# Mutating a nanobody against glutamyl-tRNA amidotransferase

The target is a bacterial glutamyl-tRNA amidotransferase sequence, possibly a single domain of the protein.

Target sequence: MEAGRTDLSEKEEEELRIFEPDLPMEMDDEAIRQIVRKVIRDSGAESIRDLGKVMGPVMKELTGRADGKRVQMIVREELGG

The binder is a nanobody (VHH), and both chains are numbered sequentially, with no antibody numbering scheme.

Starting nanobody: QVQLQESGGGLVMTGGSLRLSCAVSGRTSSIDIVAWFRQAPGKEREFVSGMRWNSGSTYSADSVKDRFTISRDKTKNTVYLQMNSLKPEDTAVYYCAAIFDVDGLDPRDPNVFYYWGQGTQVTVSS

Predicted complex (target, then binder):
Amino acid sequence: MEAGRTDLSEKEEEELRIFEPDLPMEMDDEAIRQIVRKVIRDSGAESIRDLGKVMGPVMKELTGRADGKRVQMIVREELGG
Amino acid sequence: QVQLQESGGGLVMTGGSLRLSCAVSGRTSSIDIVAWFRQAPGKEREFVSGMRWNSGSTYSADSVKDRFTISRDKTKNTVYLQMNSLKPEDTAVYYCAAIFDVDGLDPRDPNVFYYWGQGTQVTVSS
Repeated sequence: MEAGRTDLSEKEEEELRIFEPDLPMEMDDEAIRQIVRKVIRDSGAESIRDLGKVMGPVMKELTGRADGKRVQMIVREELGG
Repeated sequence: QVQLQESGGGLVMTGGSLRLSCAVSGRTSSIDIVAWFRQAPGKEREFVSGMRWNSGSTYSADSVKDRFTISRDKTKNTVYLQMNSLKPEDTAVYYCAAIFDVDGLDPRDPNVFYYWGQGTQVTVSS
């Protein structure tokens, strides 16, 4: 099913030129935070100086499902920033 | 996602010049800083030169500030490192790196960056 703005001829074409993988699915902040906490625990990150240690794995797990600046803000909060 | 790809490395004589390129792709509008780091064998990755993505403001390590210049071509989303008066101690793998928001962080610390290229080798011979 297409993005819901289509007539019948477009309904039969499953191709969306602007398809969902390029638009972030809005994950709720708590879901992001749980992933962030797991990565902090697994990486041994202790402070905001370890931002890169946490952001890399988190962004890989979230690929396209959350804005990178929003994720970084949550990571900063969890590291005590 | 942001992807970074370095090029332009090679072998050069002491006193020579080389220009490195860092092609930046993906969600580039979110970038705050693109910076160059380098790593010599057996040593830790160290800061070389950096640039604020939107303003073009630059900053460099004291050891290179008179010899290396960072610049950008916004039309190609490419950051350059012009390296002049090269010395054997400049021999290293050079990496470009990016971060979305450096506020309150040390923009010279490689540990705060999280997008990295694969690196390009620069070798300066006597």

The target site is mostly helical. It combines hydrophobic residues (I48, L51, M55, M59), glycines whose lack of a side chain allows a close approach (G52, G68), and polar or positive residues (R49, K69, Q72, R76). The starting nanobody meets it through its CDR3 loop.

Every structure here, and every gain, loss or tie, is a computational estimate and not a measurement. Each design mutates the best nanobody so far, the incumbent, and is compared with it.

## 1. What do F100W, D101M and Y114F do?

The binder's F100 rests on target G68 and K69, and D101 makes backbone hydrogen bonds to target Q72 and R76. Y114 lies against target L51, G52, M55 and Q72, hydrogen-bonding to the last.

Result: The trio is predicted to destabilize the complex, and no reliable pose emerges. Losing the tyrosine hydroxyl may matter, but so may the larger ring or the lost charge.

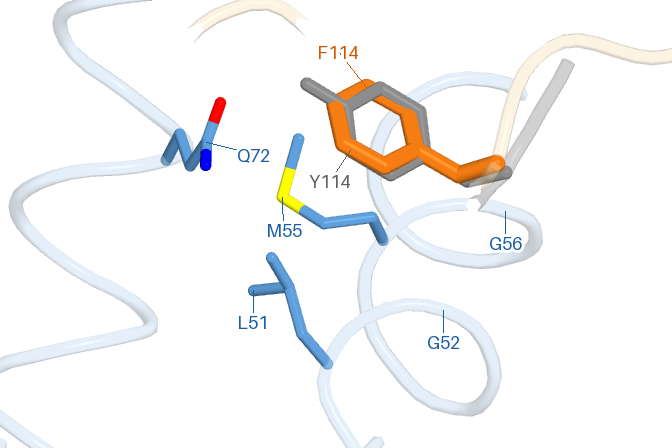
Y114F beside target L51, G52, M55 and Q72, with the old side chain gray, the new one orange and target residues blue. These views use one predicted model apiece and draw its polar contacts as dashes; only those that persist from model to model count as bonds in the text.

## 2. How does F100L fare with Y115R?

Leucine replaces the ring on target G68 and K69, while arginine replaces a tyrosine that grazes target M59.

Result: The model predicts a less stable complex and cannot place the binder confidently. Arginine may be unwelcome on this positively charged face, though either mutation could be responsible.

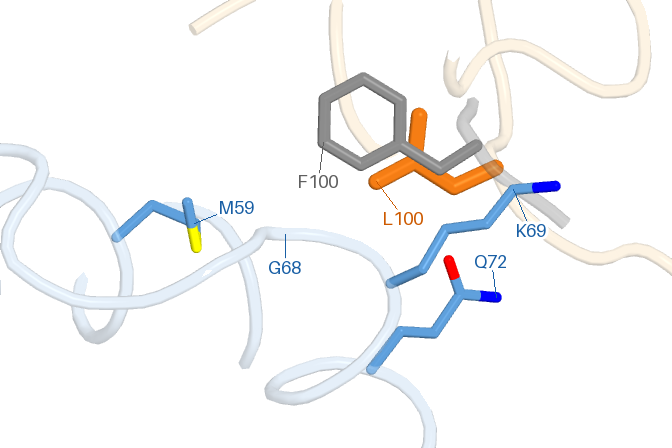
F100L near target M59, G68, K69 and Q72.

## 3. What follows from L105E and Y114W?

The binder's L105 leans on target I48, and Y114 covers the patch around target L51 and M55.

Result: A large destabilization is predicted, with no trustworthy pose. A charge beside I48 and a bulkier ring without the hydroxyl are both plausible causes.

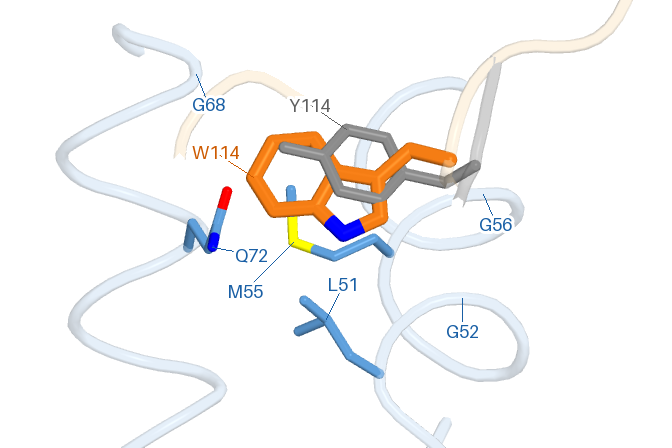
Y114W, laid onto the earlier design's pose, with target L51, G52, M55 and Q72.

## 4. What about L105I, N111G and Y115F?

L105 contacts target I48, N111 shares a backbone-to-backbone hydrogen bond with target G52, and Y115 skims target M59.

Result: This set is predicted to stabilize the complex and becomes the incumbent. I105 reaches target R76 as well as I48, G111 keeps the backbone bond, and F115 has no consistent contact. The binder's V112 also settles onto target L51. Better hydrophobic packing may explain the gain, but no single mutation can claim it.

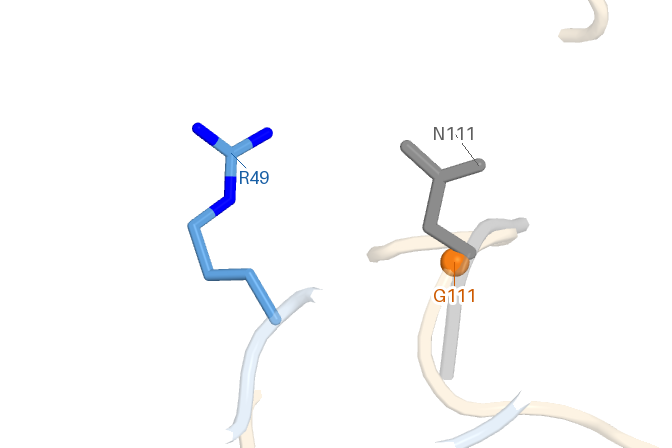
N111G near target R49.

## 5. What happens with I105Y, D109F and V112M?

I105 sits against target I48 and R76, D109 forms a salt bridge with target R49, and V112 contacts target R49 and L51.

Result: Together they are predicted to destabilize the complex. Y105 keeps only I48, F109 lies against R49, and M112 trades L51 for I48 while adding a backbone bond to R49. The binder's Y114 and F115 pick up target M59, but Y114 stops packing against Q72. The new contacts probably fail to repay the lost ones, including the salt bridge.

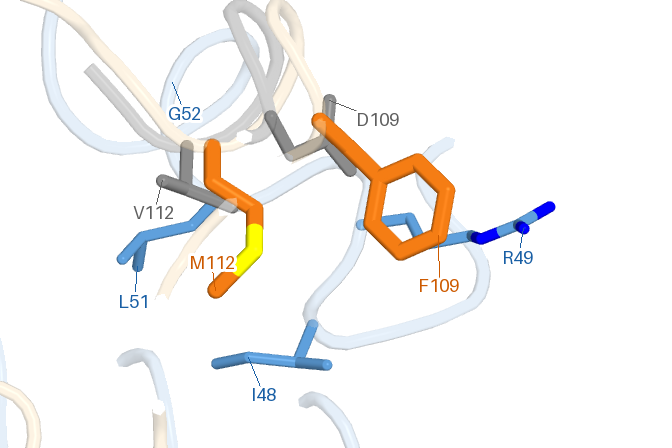
V112M and D109F with target I48, R49, L51 and G52.

## 6. How do S30Y and F100W compare?

S30, in CDR1, brushes target K69, and F100 rests on target G68 and K69.

Result: Predicted stability falls. Y30 packs against K69, and W100 keeps both neighbors. Elsewhere, D101 gains a backbone bond to target R76, Y114 and F115 reach target M59, and V112 leaves target L51. The added bulk may shift the loop.

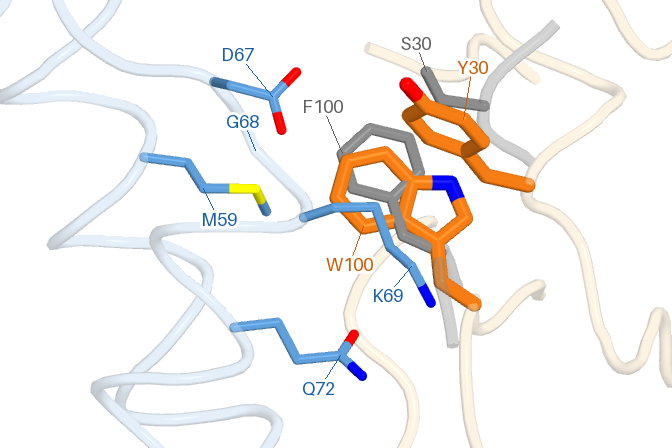
F100W and S30Y with target M59, D67, G68 and K69.

## 7. What do G104V, G111N and F113Y change?

G104 is in marginal contact with target R76. G111 bonds to the backbone of target G52, which F113 only grazes.

Result: The combination is predicted to destabilize the complex severely, leaving the pose uncertain. The starting design accommodates N111, so suspicion falls elsewhere, perhaps on valine restricting a flexible glycine position.

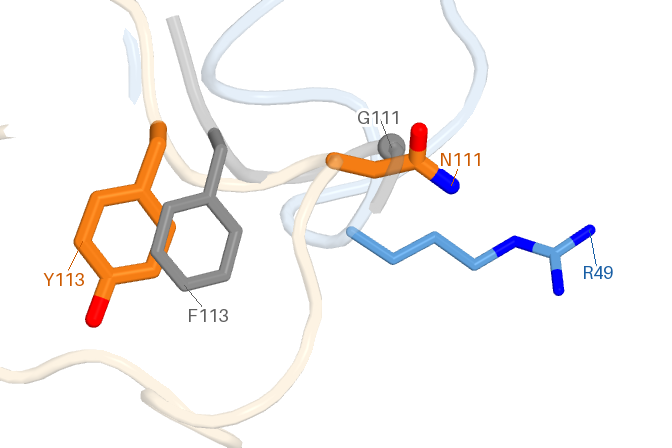
G111N and F113Y near target R49.

## 8. What comes of D101N, F113L and Y114F?

In the incumbent, D101 has a backbone bond to target Q72 and a salt bridge with target R76. F113 skims target G52, and Y114 hydrogen-bonds to Q72 while packing around target L51 and M55.

Result: Predicted stability drops sharply, and no dependable pose is found. Removing both a charge and a hydroxyl likely weakens the hold on Q72 and R76, though F113L may contribute.

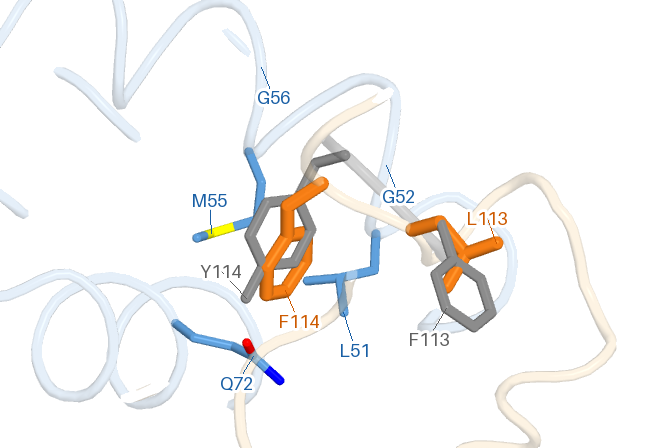
Y114F and F113L, laid onto the earlier design's pose, with target L51, G52, M55 and Q72.

## 9. What does F113Y do alone?

This adds a hydroxyl to a residue that hardly meets target G52.

Result: The predicted effect is neutral, and the incumbent stays. Y113 remains peripheral, while the binder's F115 gains contact with target M59. This makes F113Y an unlikely sole cause of the loss in design 7.

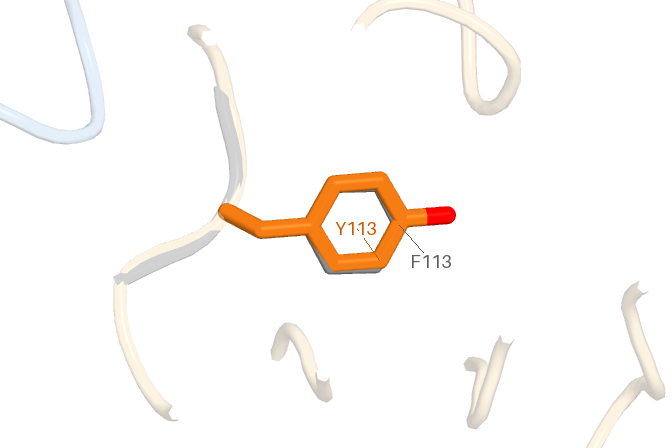
F113Y, with no target residue close enough to draw.

## 10. How does D103E fare with G111N?

D103 makes a backbone hydrogen bond to target R76, and G111 makes one to target G52.

Result: Predicted stability is essentially unchanged, so neither is kept. Both bonds survive, as expected of contacts that rely on the main chain. G104V now looks the likeliest problem in design 7.

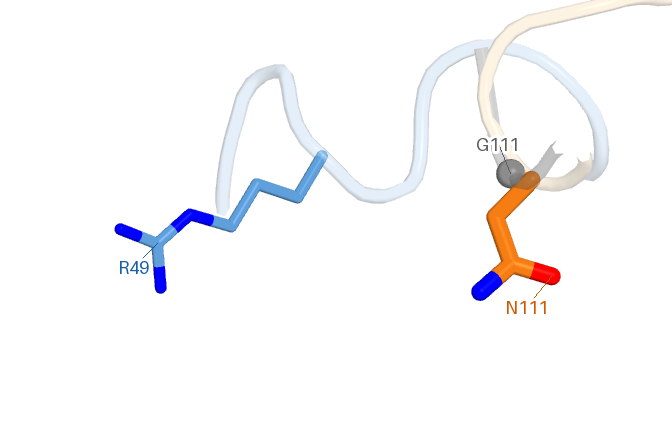
G111N beside target R49.

## 11. What about S55G and I99L?

The binder's S55, in CDR2, has no lasting target contact, and I99 lightly touches target L51 and Q72.

Result: The pair is predicted to stabilize the complex, and both are carried forward. Neither new residue contacts the target consistently, but the binder's I105 now reaches target L51. The benefit may come indirectly, through loop shape.

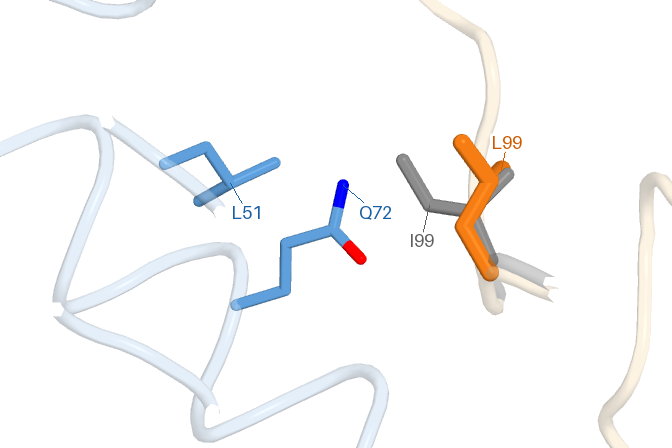
I99L near target L51 and Q72.

## 12. What does F113Y do in this background?

F113 still just brushes target G52.

Result: The prediction is again a tie, and the incumbent stands. Tyrosine makes the same faint contact, so its hydroxyl apparently adds little.

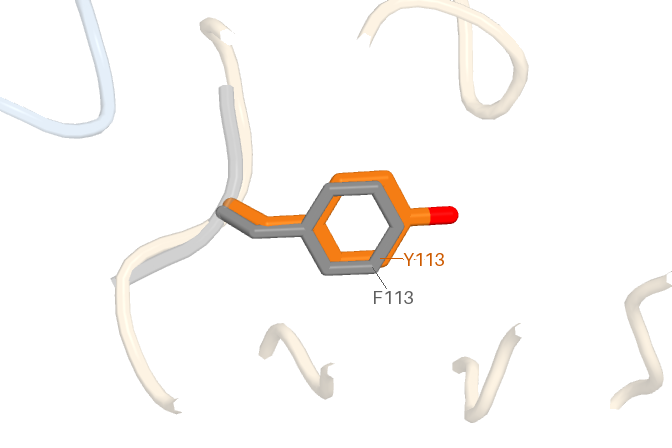
F113Y, with no target residue within drawing range.

## 13. What happens with F100L alone?

In the incumbent, F100 lies against target M59 and G68.

Result: Leucine is predicted to stabilize the complex, giving a new incumbent. It retains only G68, so extra contact cannot explain the gain; a smaller side chain may simply seat better. This points to Y115R as the trouble in design 2, although the background differs.

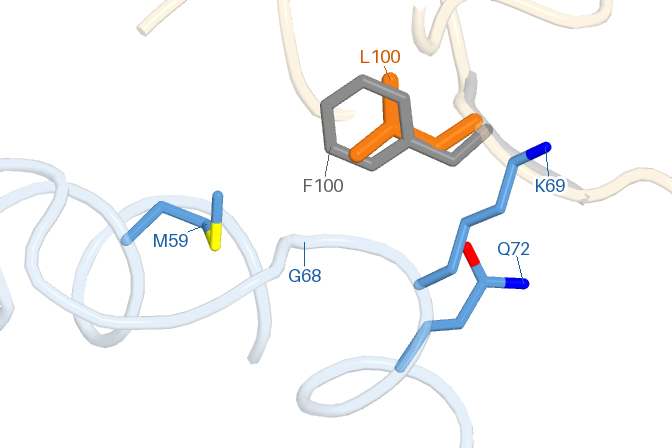
F100L with target M59, G68, K69 and Q72.

## 14. What do L100W and I105F do?

Aromatic rings replace L100, on target G68, and I105, on target I48 and L51.

Result: The complex is predicted to be strongly destabilized, with no credible pose. Crowding is a reasonable guess, since tryptophan at 100 and a ring at 105 also appear in earlier losing designs.

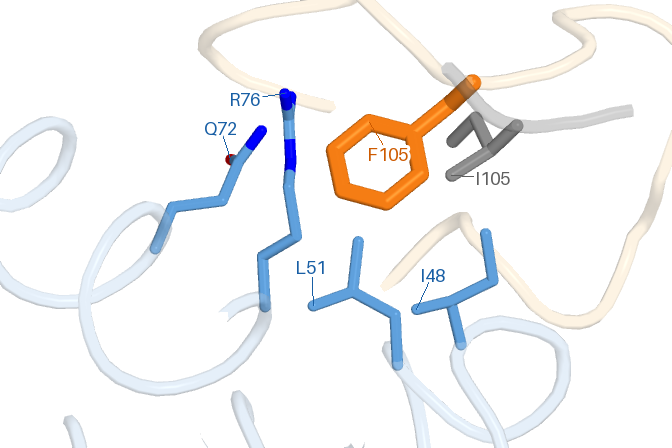
I105F with target I48, L51, Q72 and R76.

## 15. How does F115I compare?

F115 makes only glancing contact with target M59.

Result: No appreciable change is predicted, and F115 stays. Isoleucine has no persistent contact. The binder's L100 gains target K69, and Y114 exchanges target G52 for M59, shifts that seem to balance out.

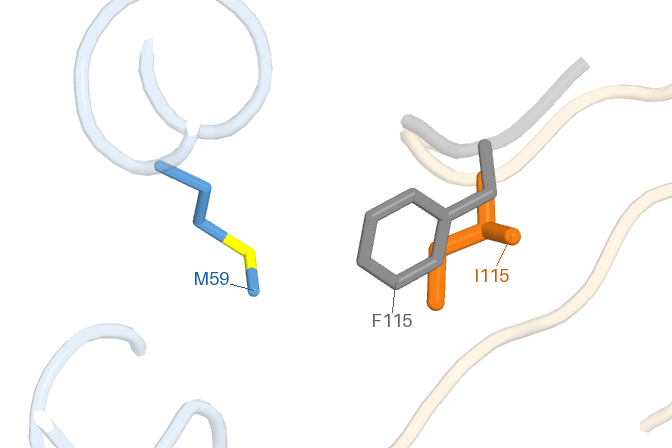
F115I beside target M59.

## 16. What follows from R27S and D101G?

R27, in CDR1, grazes target G64, and D101 has a backbone bond to target Q72.

Result: These mutations are predicted to destabilize the complex. S27 loses touch with the target, while G101 keeps the bond. The contacts explain little, though glycine could loosen the loop and removes a negative charge from a positive neighborhood.

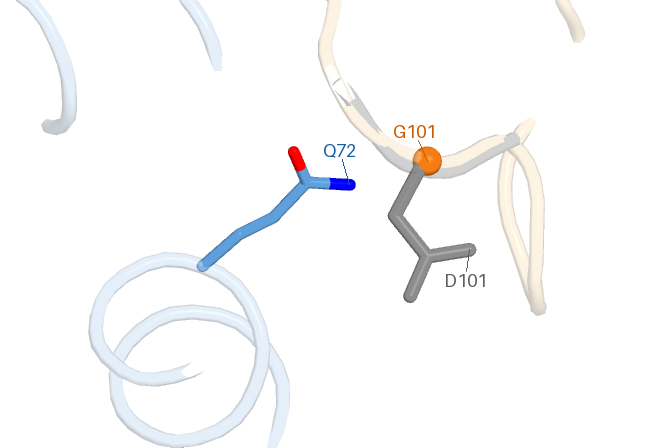
D101G near target Q72, with the old binder laid onto the new pose.

## 17. What does V112Q change?

A longer, polar side chain replaces the valine resting on target L51.

Result: Destabilization is predicted. Q112 contacts target I48 and R49 instead, and the binder's Y114 slips off target G52, although D103 gains a salt bridge with target R76. Like methionine earlier, glutamine abandons L51, suggesting that a short hydrophobic residue fits best.

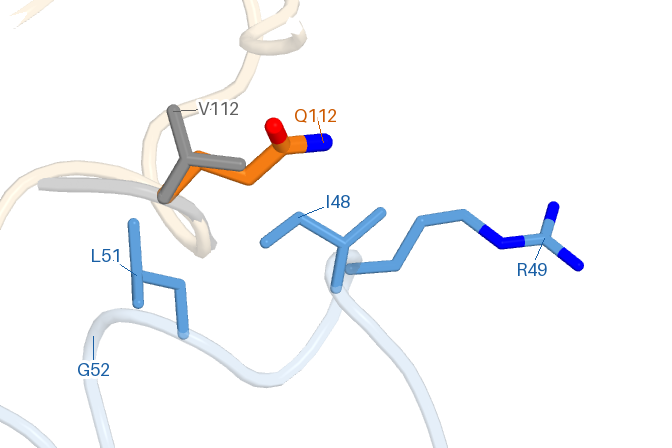
V112Q with target I48, R49, L51 and G52.

## 18. What about D103Y, D109L and V112M?

D103 has a backbone bond to target R76, D109 pairs with target R49, and V112 sits on target L51.

Result: The model predicts a much less stable complex. Y103 keeps its bond, but L109 has no regular partner and M112 moves to R49. The binder's Y114 also leaves L51, while F115 gains target M59. Losing the salt bridge and the L51 packing together probably accounts for much of the drop.

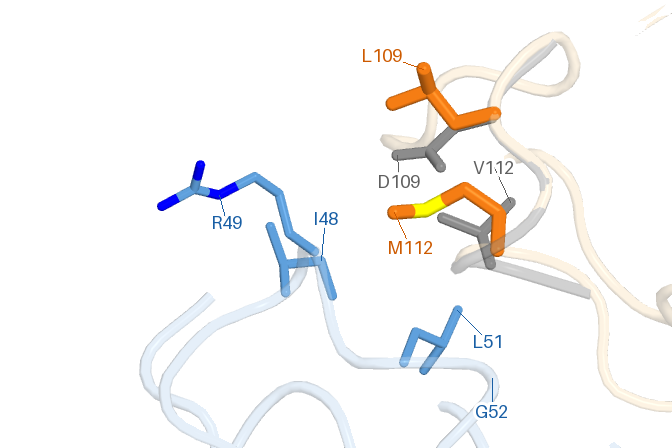
V112M and D109L with target I48, R49, L51 and G52, the old binder laid onto the new pose.

## 19. What does S30Y do alone?

The binder's S30 sits at the rim, just touching target K69.

Result: Tyrosine is predicted to destabilize the complex. It merely brushes target D67 and K69, which leaves the loss unexplained. It also means F100W cannot take sole blame for design 6.

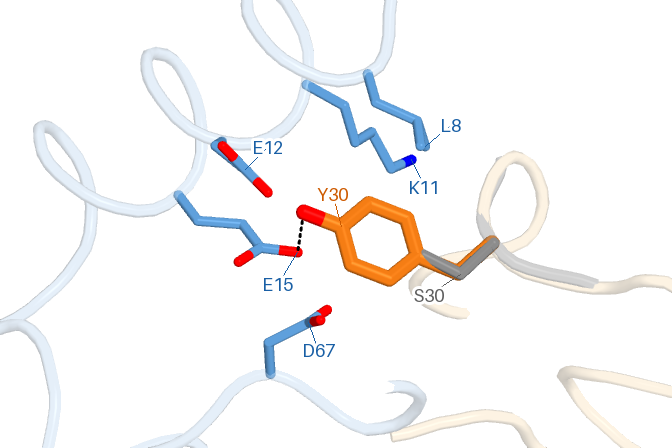
S30Y with target L8, K11, E12, E15 and D67, the old binder laid onto the new pose.

## The final nanobody

Design 13 is the overall best, carrying S55G, I99L, F100L, L105I, N111G and Y115F. Its interface is modelled confidently, and its complex is predicted to be far more stable than the starting one.

Final sequence: QVQLQESGGGLVMTGGSLRLSCAVSGRTSSIDIVAWFRQAPGKEREFVSGMRWNGGSTYSADSVKDRFTISRDKTKNTVYLQMNSLKPEDTAVYYCAALLDVDGIDPRDPGVFYFWGQGTQVTVSS

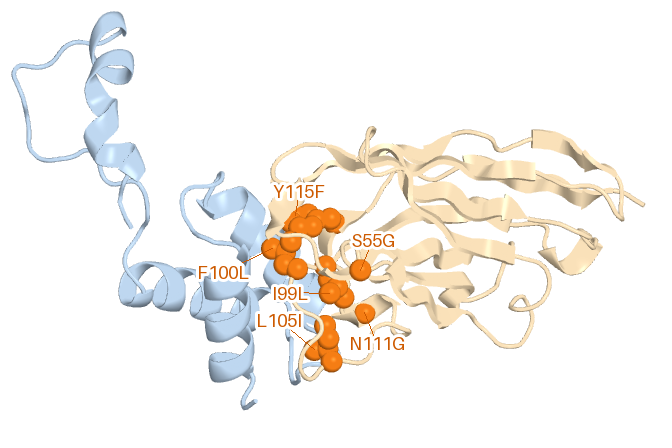
The final complex, with the target pale blue, the binder pale orange and side chains that differ from the start as orange spheres.

## What this target wants

The predictions favor a CDR3 with compact hydrophobic side chains: leucine at 100 against target G68, isoleucine at 105 against target I48 and L51, and valine at 112 against L51. They also favor keeping Y114, which covers target L51, G52 and M55 and hydrogen-bonds to Q72, and D109, which pairs with target R49. Every design replacing either fares worse, though always alongside other mutations.

Binder positions 101, 103 and 111 supply backbone hydrogen bonds to target Q72, R76 and G52, respectively. Aspartate is the safest choice at 101, while 103 appears to accept either acidic residue and 111 either glycine or asparagine. Peripheral positions tolerate modest swaps, such as tyrosine at 113 or isoleucine at 115.

The clearest predicted liabilities are glutamine at 112 and tyrosine at 30, each tested alone. Combined mutations also argue against tryptophan at 100, a ring or negative charge at 105, valine at 104, methionine at 112 and arginine at 115.